# Shaping a nanobody against a DUF1311 domain-containing protein

The target was a DUF1311 domain-containing protein from Paracoccaceae. Its binding site lay almost entirely on helices and was rich in acidic side chains, interspersed with basic residues and small nonpolar patches.

Target sequence: MRLAVLTAAVGLALSGAAAAQDIDFDIQPTLDCIEEAPRSDHRPICVGEAAQACVRRLRGAGPVDISLCMEQETRYWARRMETALDAMEEKAKAADEAFAKTEMAEKVPFELTEDLALMQTAWEDWREKRCAFEAMLHRGTPDASLAAAWCMVRRTGAQALFLERAVAQD

Starting nanobody sequence: QVQLQESGGGLVQPGGSLRLSCAASGDVSEIYRVGWYRQSPGKQRELVATINEAGSAVHVYSVKGRFTISRENAKNAWYLQMNSLKPEDTGVYYCHARGYGRAGSWGQGTQVTVSS

Modelled complex:
Amino acid sequence: MRLAVLTAAVGLALSGAAAAQDIDFDIQPTLDCIEEAPRSDHRPICVGEAAQACVRRLRGAGPVDISLCMEQETRYWARRMETALDAMEEKAKAADEAFAKTEMAEKVPFELTEDLALMQTAWEDWREKRCAFEAMLHRGTPDASLAAAWCMVRRTGAQALFLERAVAQD
Amino acid sequence: QVQLQESGGGLVQPGGSLRLSCAASGDVSEIYRVGWYRQSPGKQRELVATINEAGSAVHVYSVKGRFTISRENAKNAWYLQMNSLKPEDTGVYYCHARGYGRAGSWGQGTQVTVSS
């Protein structure tokens, strides 16, 4: 009876401890796809290429190892996303300061900085719910965690690319 | 995993002040952004303020000038200084830490009640 409880606890610990496996991850396949994309609106299709290449290099892989490959690319995109968000916040602050000096400021009580923060917060909540729903389509099977992990790669990469485009806009 | 613990809530009169604290433990090097959120009775949890690794903060319009988010790098702690409190500020306040990988971490919340 107590051994069954320890097995369940070990399963939860494996989700966190699985990062201790030495996964051979290289982001370059995703970056190569993006560089070769004919148009900027095709770049999100490239998100996940590195994770898939990582999976193809696995030997004797189960769902945990496959999810680790996906998590590595998600971490890459999360870093790019946060960098783009920081840059966009600085641009938004400057834009709000400039707009506050115009005659229109009294008529437009909203700020770009707040809209950015609210958009990003709503997106994070949406991603969590979207990826939970995609996992539930496979509930009761090993594919549920894989579906969630893949969803995280795709949604995070797309948001990172969107924010980078927003930063670049002039 | 990151674990968060909020403290500093309580009952105050309109116009009063409170300082909320959020202490992080676990894999704290994974934290890239912290936010304070609040949930009023019958409403969805909403953003109040965020702060990045460099200490750059954004506050929502309804609290701008009254609330200040800050961080103390040496202690893995974040704060929300709340001044000029109003009854509509009543709710459970949560800190949220965003790291890379899976979804971010939430604290258990601390109650703030602004009432005469």

All structures were computed models, and all effects on binding were predicted from them rather than measured. Residues are numbered sequentially along each chain, not by an antibody scheme. Mutations were always in the nanobody, and each mutant was compared with the reference, the best design up to that point.

## 1. R98S

In CDR3, R98 formed salt bridges with target E82 and E124. Replacing it with serine was predicted to boost binding greatly, and the mutant became the reference. S98 hydrogen-bonded to target E124. Arginine's bulk may have cost more here than its favorable charge repaid.

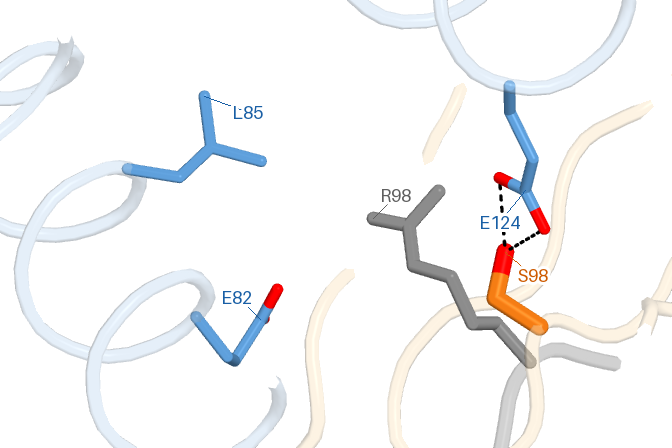
R98S beside target E82 and E124, with the old side chain gray, the new one orange and target residues blue. These views use one predicted model apiece and draw its polar contacts as dashes; a bond that most other predictions lack is treated as absent in the text.

## 2. G101F/A103P

G101 grazed target E71, T74 and R75, while A103 brushed target M152. Predicted binding was sharply reduced, and the pair was dropped. F101 lay against target E71 and R75, and P103 against target E128. A bulky ring or a stiffer CDR3 may have offset these contacts.

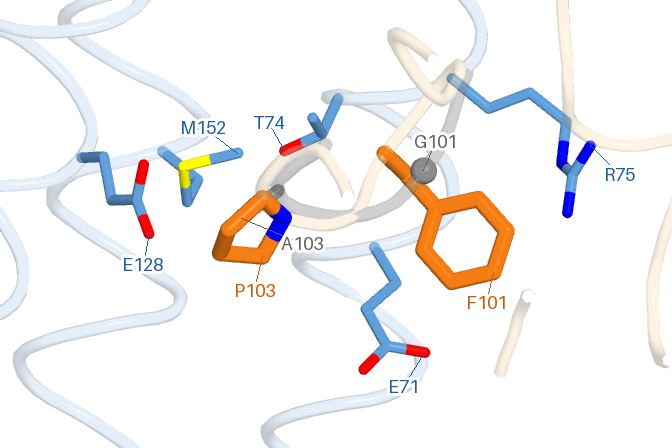
G101F/A103P with target E71, R75, E128 and M152.

## 3. V58D

V58 in CDR2 rested against target E89 and T113. Aspartate was predicted to impair binding severely, so valine stayed. The nanobody shifted, D58 met target K93, and the hydrogen bond from binder S56 to that lysine disappeared. A carboxylate was probably unwelcome so near target E89.

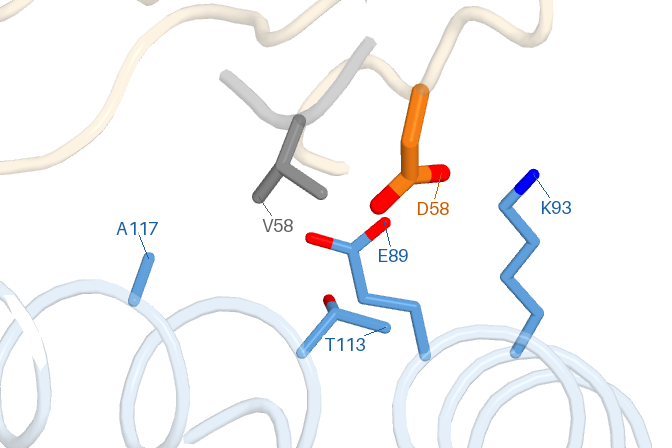
V58D with target E89, K93 and T113.

## 4. R102E/G104P

R102 made a salt bridge with target E71, and G104 lightly touched target E124. The mutations were predicted to diminish binding and were discarded. P104 leaned on target E124, but E102 had no steady partner. Reversing the charge near a glutamate plausibly hurt, although proline may also have contributed.

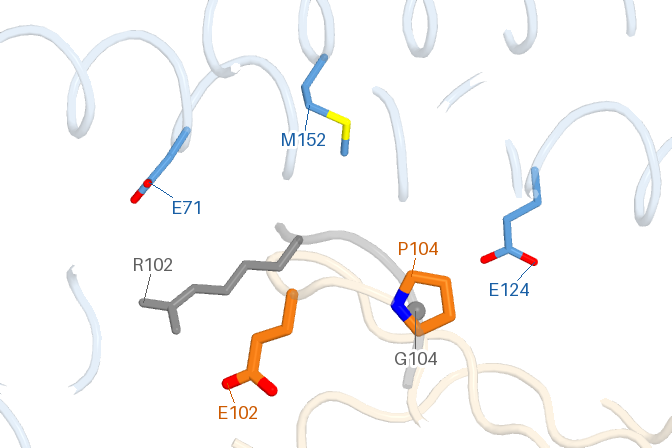
R102E/G104P with target E71, E124 and M152.

## 5. E53R/G101D

E53 in CDR2 had no stable target contact, and G101 skimmed target E71, T74 and R75. Predicted binding was improved, making this the new reference.

R53 just reached target E82, while D101 settled against target R75, close to the like-charged E71. Target E82 gained a hydrogen bond from binder Y100 and lost its salt bridge to binder R33. Better overall charge matching may explain the gain, but neither mutation was tested alone.

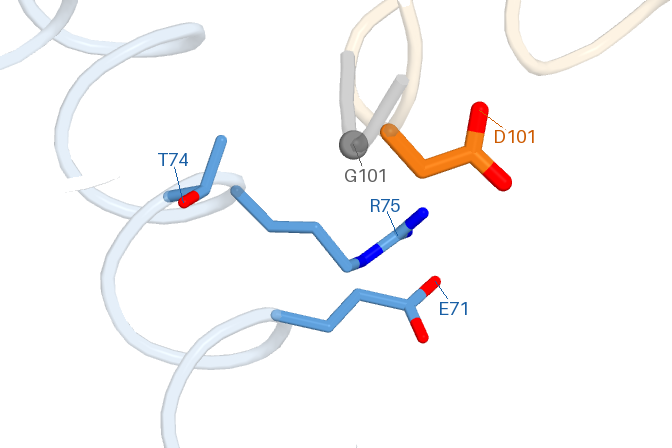
G101D with target E71, T74 and R75.

## 6. Y32F/A54K/G99L/A103P

Y32 in CDR1 contacted target E82, and A103 now rested on target E128; A54 and G99 had no steady partners. Together the mutations were predicted to improve binding, and all were carried forward.

F32 touched target M81 as well as E82, and P103 lay against target M152, while K54 and L99 made no lasting contact. Nonpolar packing against the methionines offered a plausible explanation. A103P had also appeared in mutant 2, so it was not prohibitive in every setting.

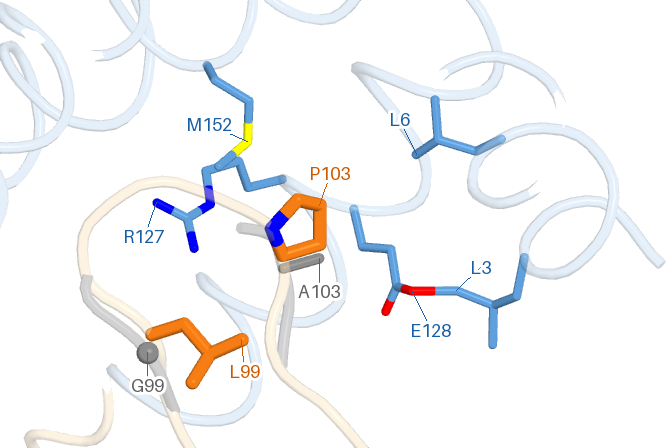
A103P and G99L with target R127, E128 and M152.

## 7. V58T/P103Y

V58 sat against target T113, and P103 against target M152. Predicted binding was essentially unchanged, and the reference stood. Threonine, similar in shape to valine, preserved the T113 contact. Y103 spread across target E128, C131 and M152, but this wider footprint brought no evident benefit.

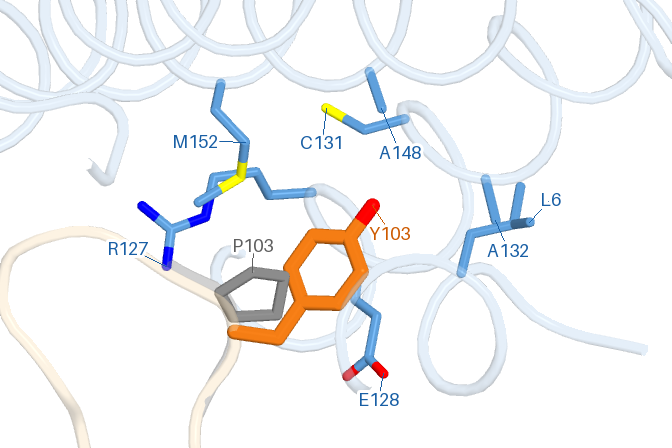
P103Y with target E128, C131 and M152.

## 8. F32E/Y100H/R102L/G104A

F32 contacted target M81 and E82. Y100 lay across target R75, A78 and R79 and hydrogen-bonded to E82. R102 now only grazed target E71, R127 and M152, as G104 did E124. This set was predicted to diminish binding greatly and was rejected.

In a shifted pose, H100 retained only target R79, E32 sat against target E82, and L102 and A104 lacked steady contacts. Lost aromatic packing and the meeting of acidic side chains were likely causes.

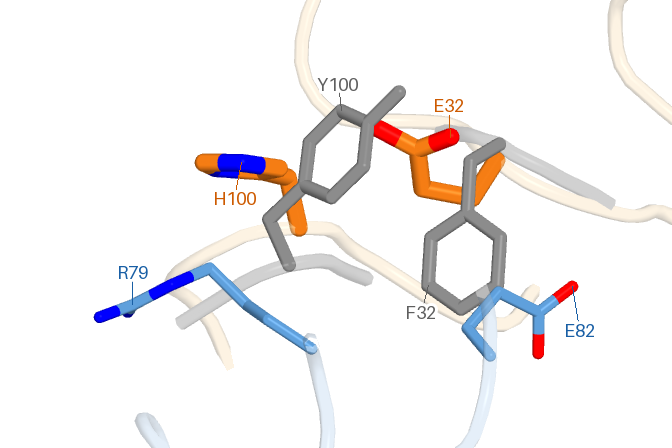
Y100H and F32E near target R79 and E82, with the old binder overlaid on the new pose.

## 9. F32N/Y100L

F32 and Y100 both bordered target E82, with Y100 extending to target R75, A78 and R79. Predicted binding was reduced, so both rings were retained. N32 hydrogen-bonded to target E82. L100 turned toward target M81, E82 and L85, its backbone bonding to R127. These contacts apparently did not replace what the rings had provided.

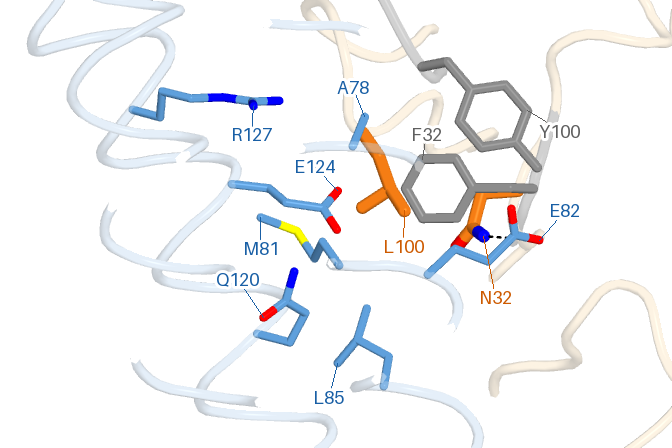
Y100L and F32N near target M81, E82, L85 and R127, with the old binder overlaid on the new pose.

## 10. S56K/A57S/V58D/Y100M

S56 hydrogen-bonded to target E90 and K93, and the A57 backbone also bonded to K93. V58 touched target T113, while Y100 covered the helix around target A78. The combination was predicted to impair binding severely and was set aside. The mutant could not be placed reliably on the target, leaving its contacts unknown. V58D, already unfavorable alone, was one suspect.

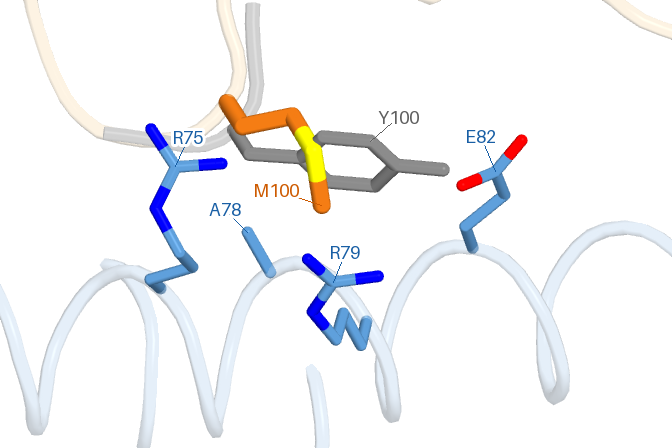
Y100M with target R75, A78, R79 and E82.

## 11. F32Y/S98R/D101G/P103A

These mutations restored starting residues. In the reference, F32 touched target M81 and E82, S98 bonded to target E124, D101 formed a salt bridge with target R75, and P103 met target M152. Reverting them was predicted to diminish binding, and the reference was kept.

Y32 missed target M81, R98 met target E124 without a salt bridge, and G101 and A103 made only glancing contacts. The result agreed with the earlier gains without apportioning them.

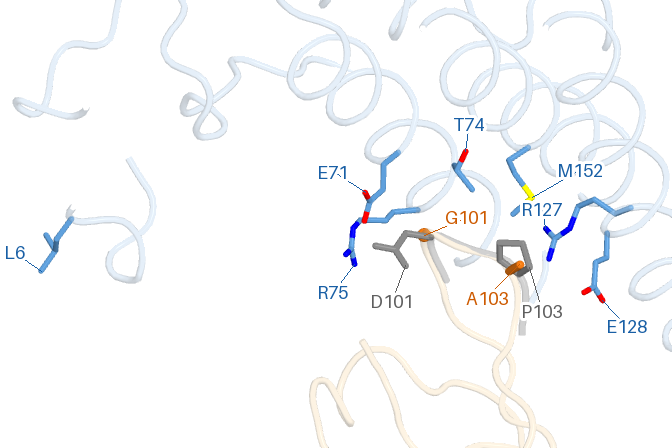
D101G and P103A with target E71, R75 and M152.

## 12. E30F/S56R/A57M/H96L

E30 in CDR1 paired with target R75, S56 bonded to target E90 and K93, the A57 backbone bonded to K93, and H96 brushed target E124. Predicted binding was greatly reduced, and none of the mutations was kept. No trustworthy pose emerged, so contacts could not explain the loss, although removing E30's charge or crowding CDR2 might have mattered.

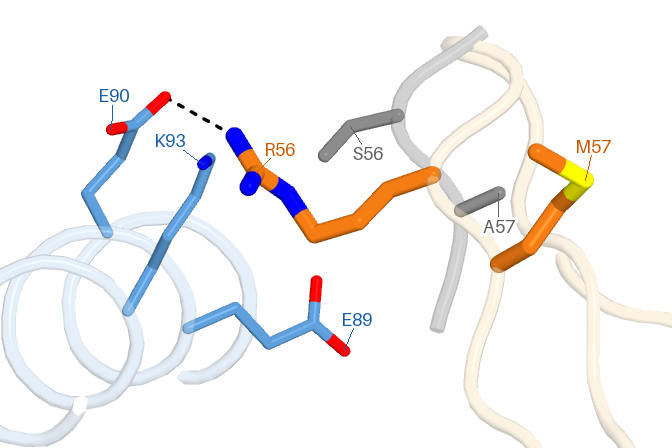
S56R and A57M with target E89, E90 and K93.

## 13. N52L/S56H/R102M/G104K

N52 hydrogen-bonded to target D86, and S56 to target E90 and K93. R102 and G104 touched the target only lightly. The mutations were predicted to impair binding strongly and were abandoned.

L52 and H56 pressed against the helix around target D86 and E89 without those hydrogen bonds, and binder A57 lost its bond to target K93. M102 reached target M152, and K104 target E124. Trading polar bonds for bulk probably suited the charged helix poorly.

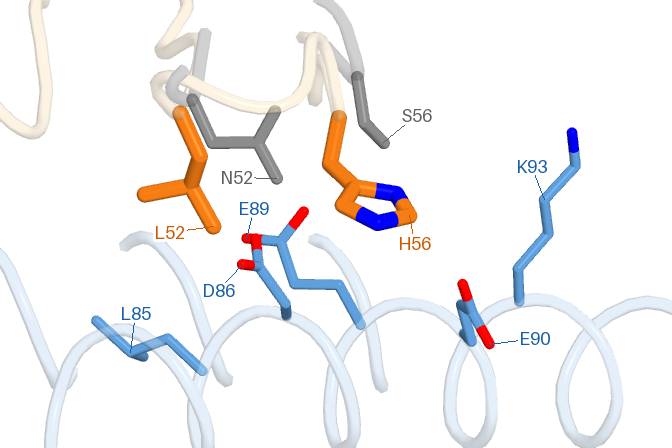
S56H and N52L with target D86, E89, E90 and K93.

## 14. F32M/R33A/S56R/Y100N

R33 rested on target L85 and formed salt bridges with target D86 and E89. F32 and Y100 flanked target E82, and S56 bonded to target E90 and K93. Predicted binding was much reduced, leaving the reference in place.

The pose shifted, A33 had no steady contact, M32 kept only target E82, and N100 moved to target M81 and R127. R56 paired with target E89 and E90 but approached the positive K93. Its salt bridges seemingly could not offset the other losses.

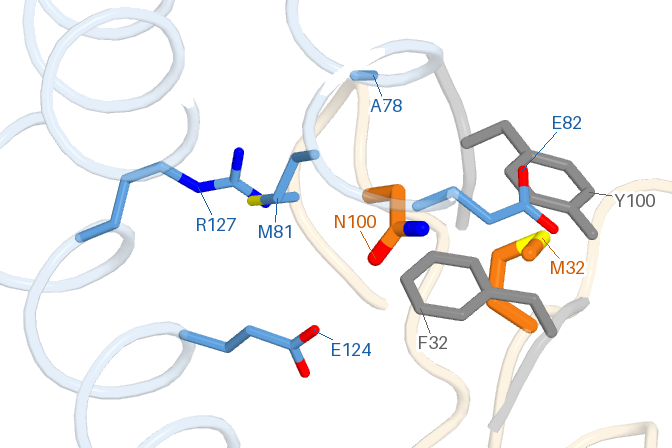
Y100N and F32M near target M81, E82 and R127, with the old binder overlaid on the new pose.

## 15. E30M/Y100F/D101P/P103D

E30 and D101 both formed salt bridges with target R75, Y100 bonded to target E82, and P103 touched target M152. These mutations were predicted to diminish binding sharply and were not adopted.

M30 lost contact, while P101 lay against target T74 and R75. F100 kept much of tyrosine's packing but not its hydrogen bond. Although D103 paired with target R127, depriving target R75 of its acidic partners may have mattered more.

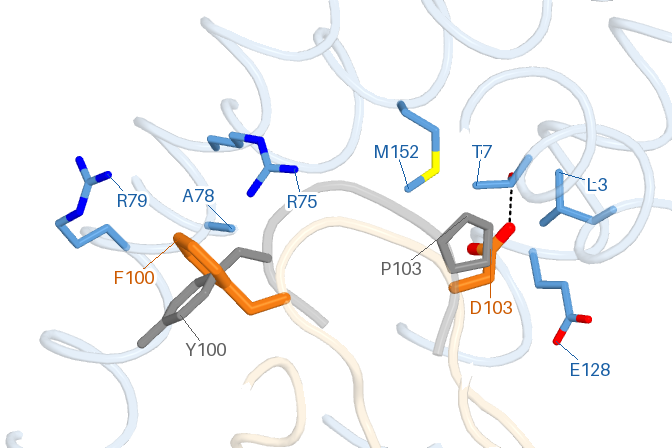
Y100F and P103D with target R75, R79, E128 and M152.

## 16. Y100R

Y100 spanned target R75, A78, R79 and E82. Arginine alone was predicted to impair binding greatly, so tyrosine remained. R100 made a salt bridge with target E82 but gave up the ring's packing. A positive side chain was probably a poor match for a surface lined by target arginines.

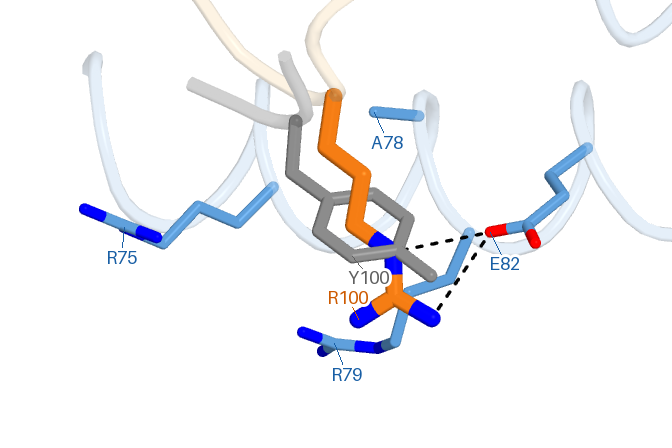
Y100R with target R75, A78, R79 and E82.

## What the predictions favor

The best design was mutant 6, carrying Y32F/E53R/A54K/R98S/G99L/D101 in place of G101/A103P. Its predicted binding was greatly improved over the start, and its interface was modeled with confidence.

Final sequence: QVQLQESGGGLVQPGGSLRLSCAASGDVSEIFRVGWYRQSPGKQRELVATINRKGSAVHVYSVKGRFTISRENAKNAWYLQMNSLKPEDTGVYYCHASLYDRPGSWGQGTQVTVSS

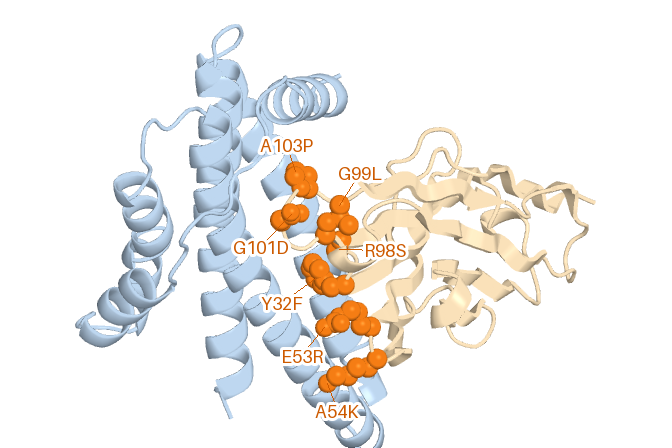
The final complex, with the target pale blue, the binder pale orange and side chains that differ from the start shown as orange spheres.

Single mutations gave the clearest guidance. The predictions favor small, polar serine over arginine at binder position 98, tyrosine at 100 for its packing and hydrogen bond, and a compact, uncharged residue at 58.

Combined mutations suggested the rest. Charge is best matched locally, with binder E30 and D101 facing target R75, and binder R33 and R53 facing the acidic stretch from target E82 to E89. Binder F32 and P103 supply nonpolar contact with the target's methionines, while N52, S56 and the A57 backbone provide close hydrogen bonds. Framework residues Y37, L47, V60, Y61 and K64 complete the interface but were never varied.

The predictions argue against aspartate at 58 and arginine at 100 and, less directly, against bulky residues at 56 or removing the charges at 30 and 33. Even on this acidic target, an added salt bridge did not ensure better predicted binding.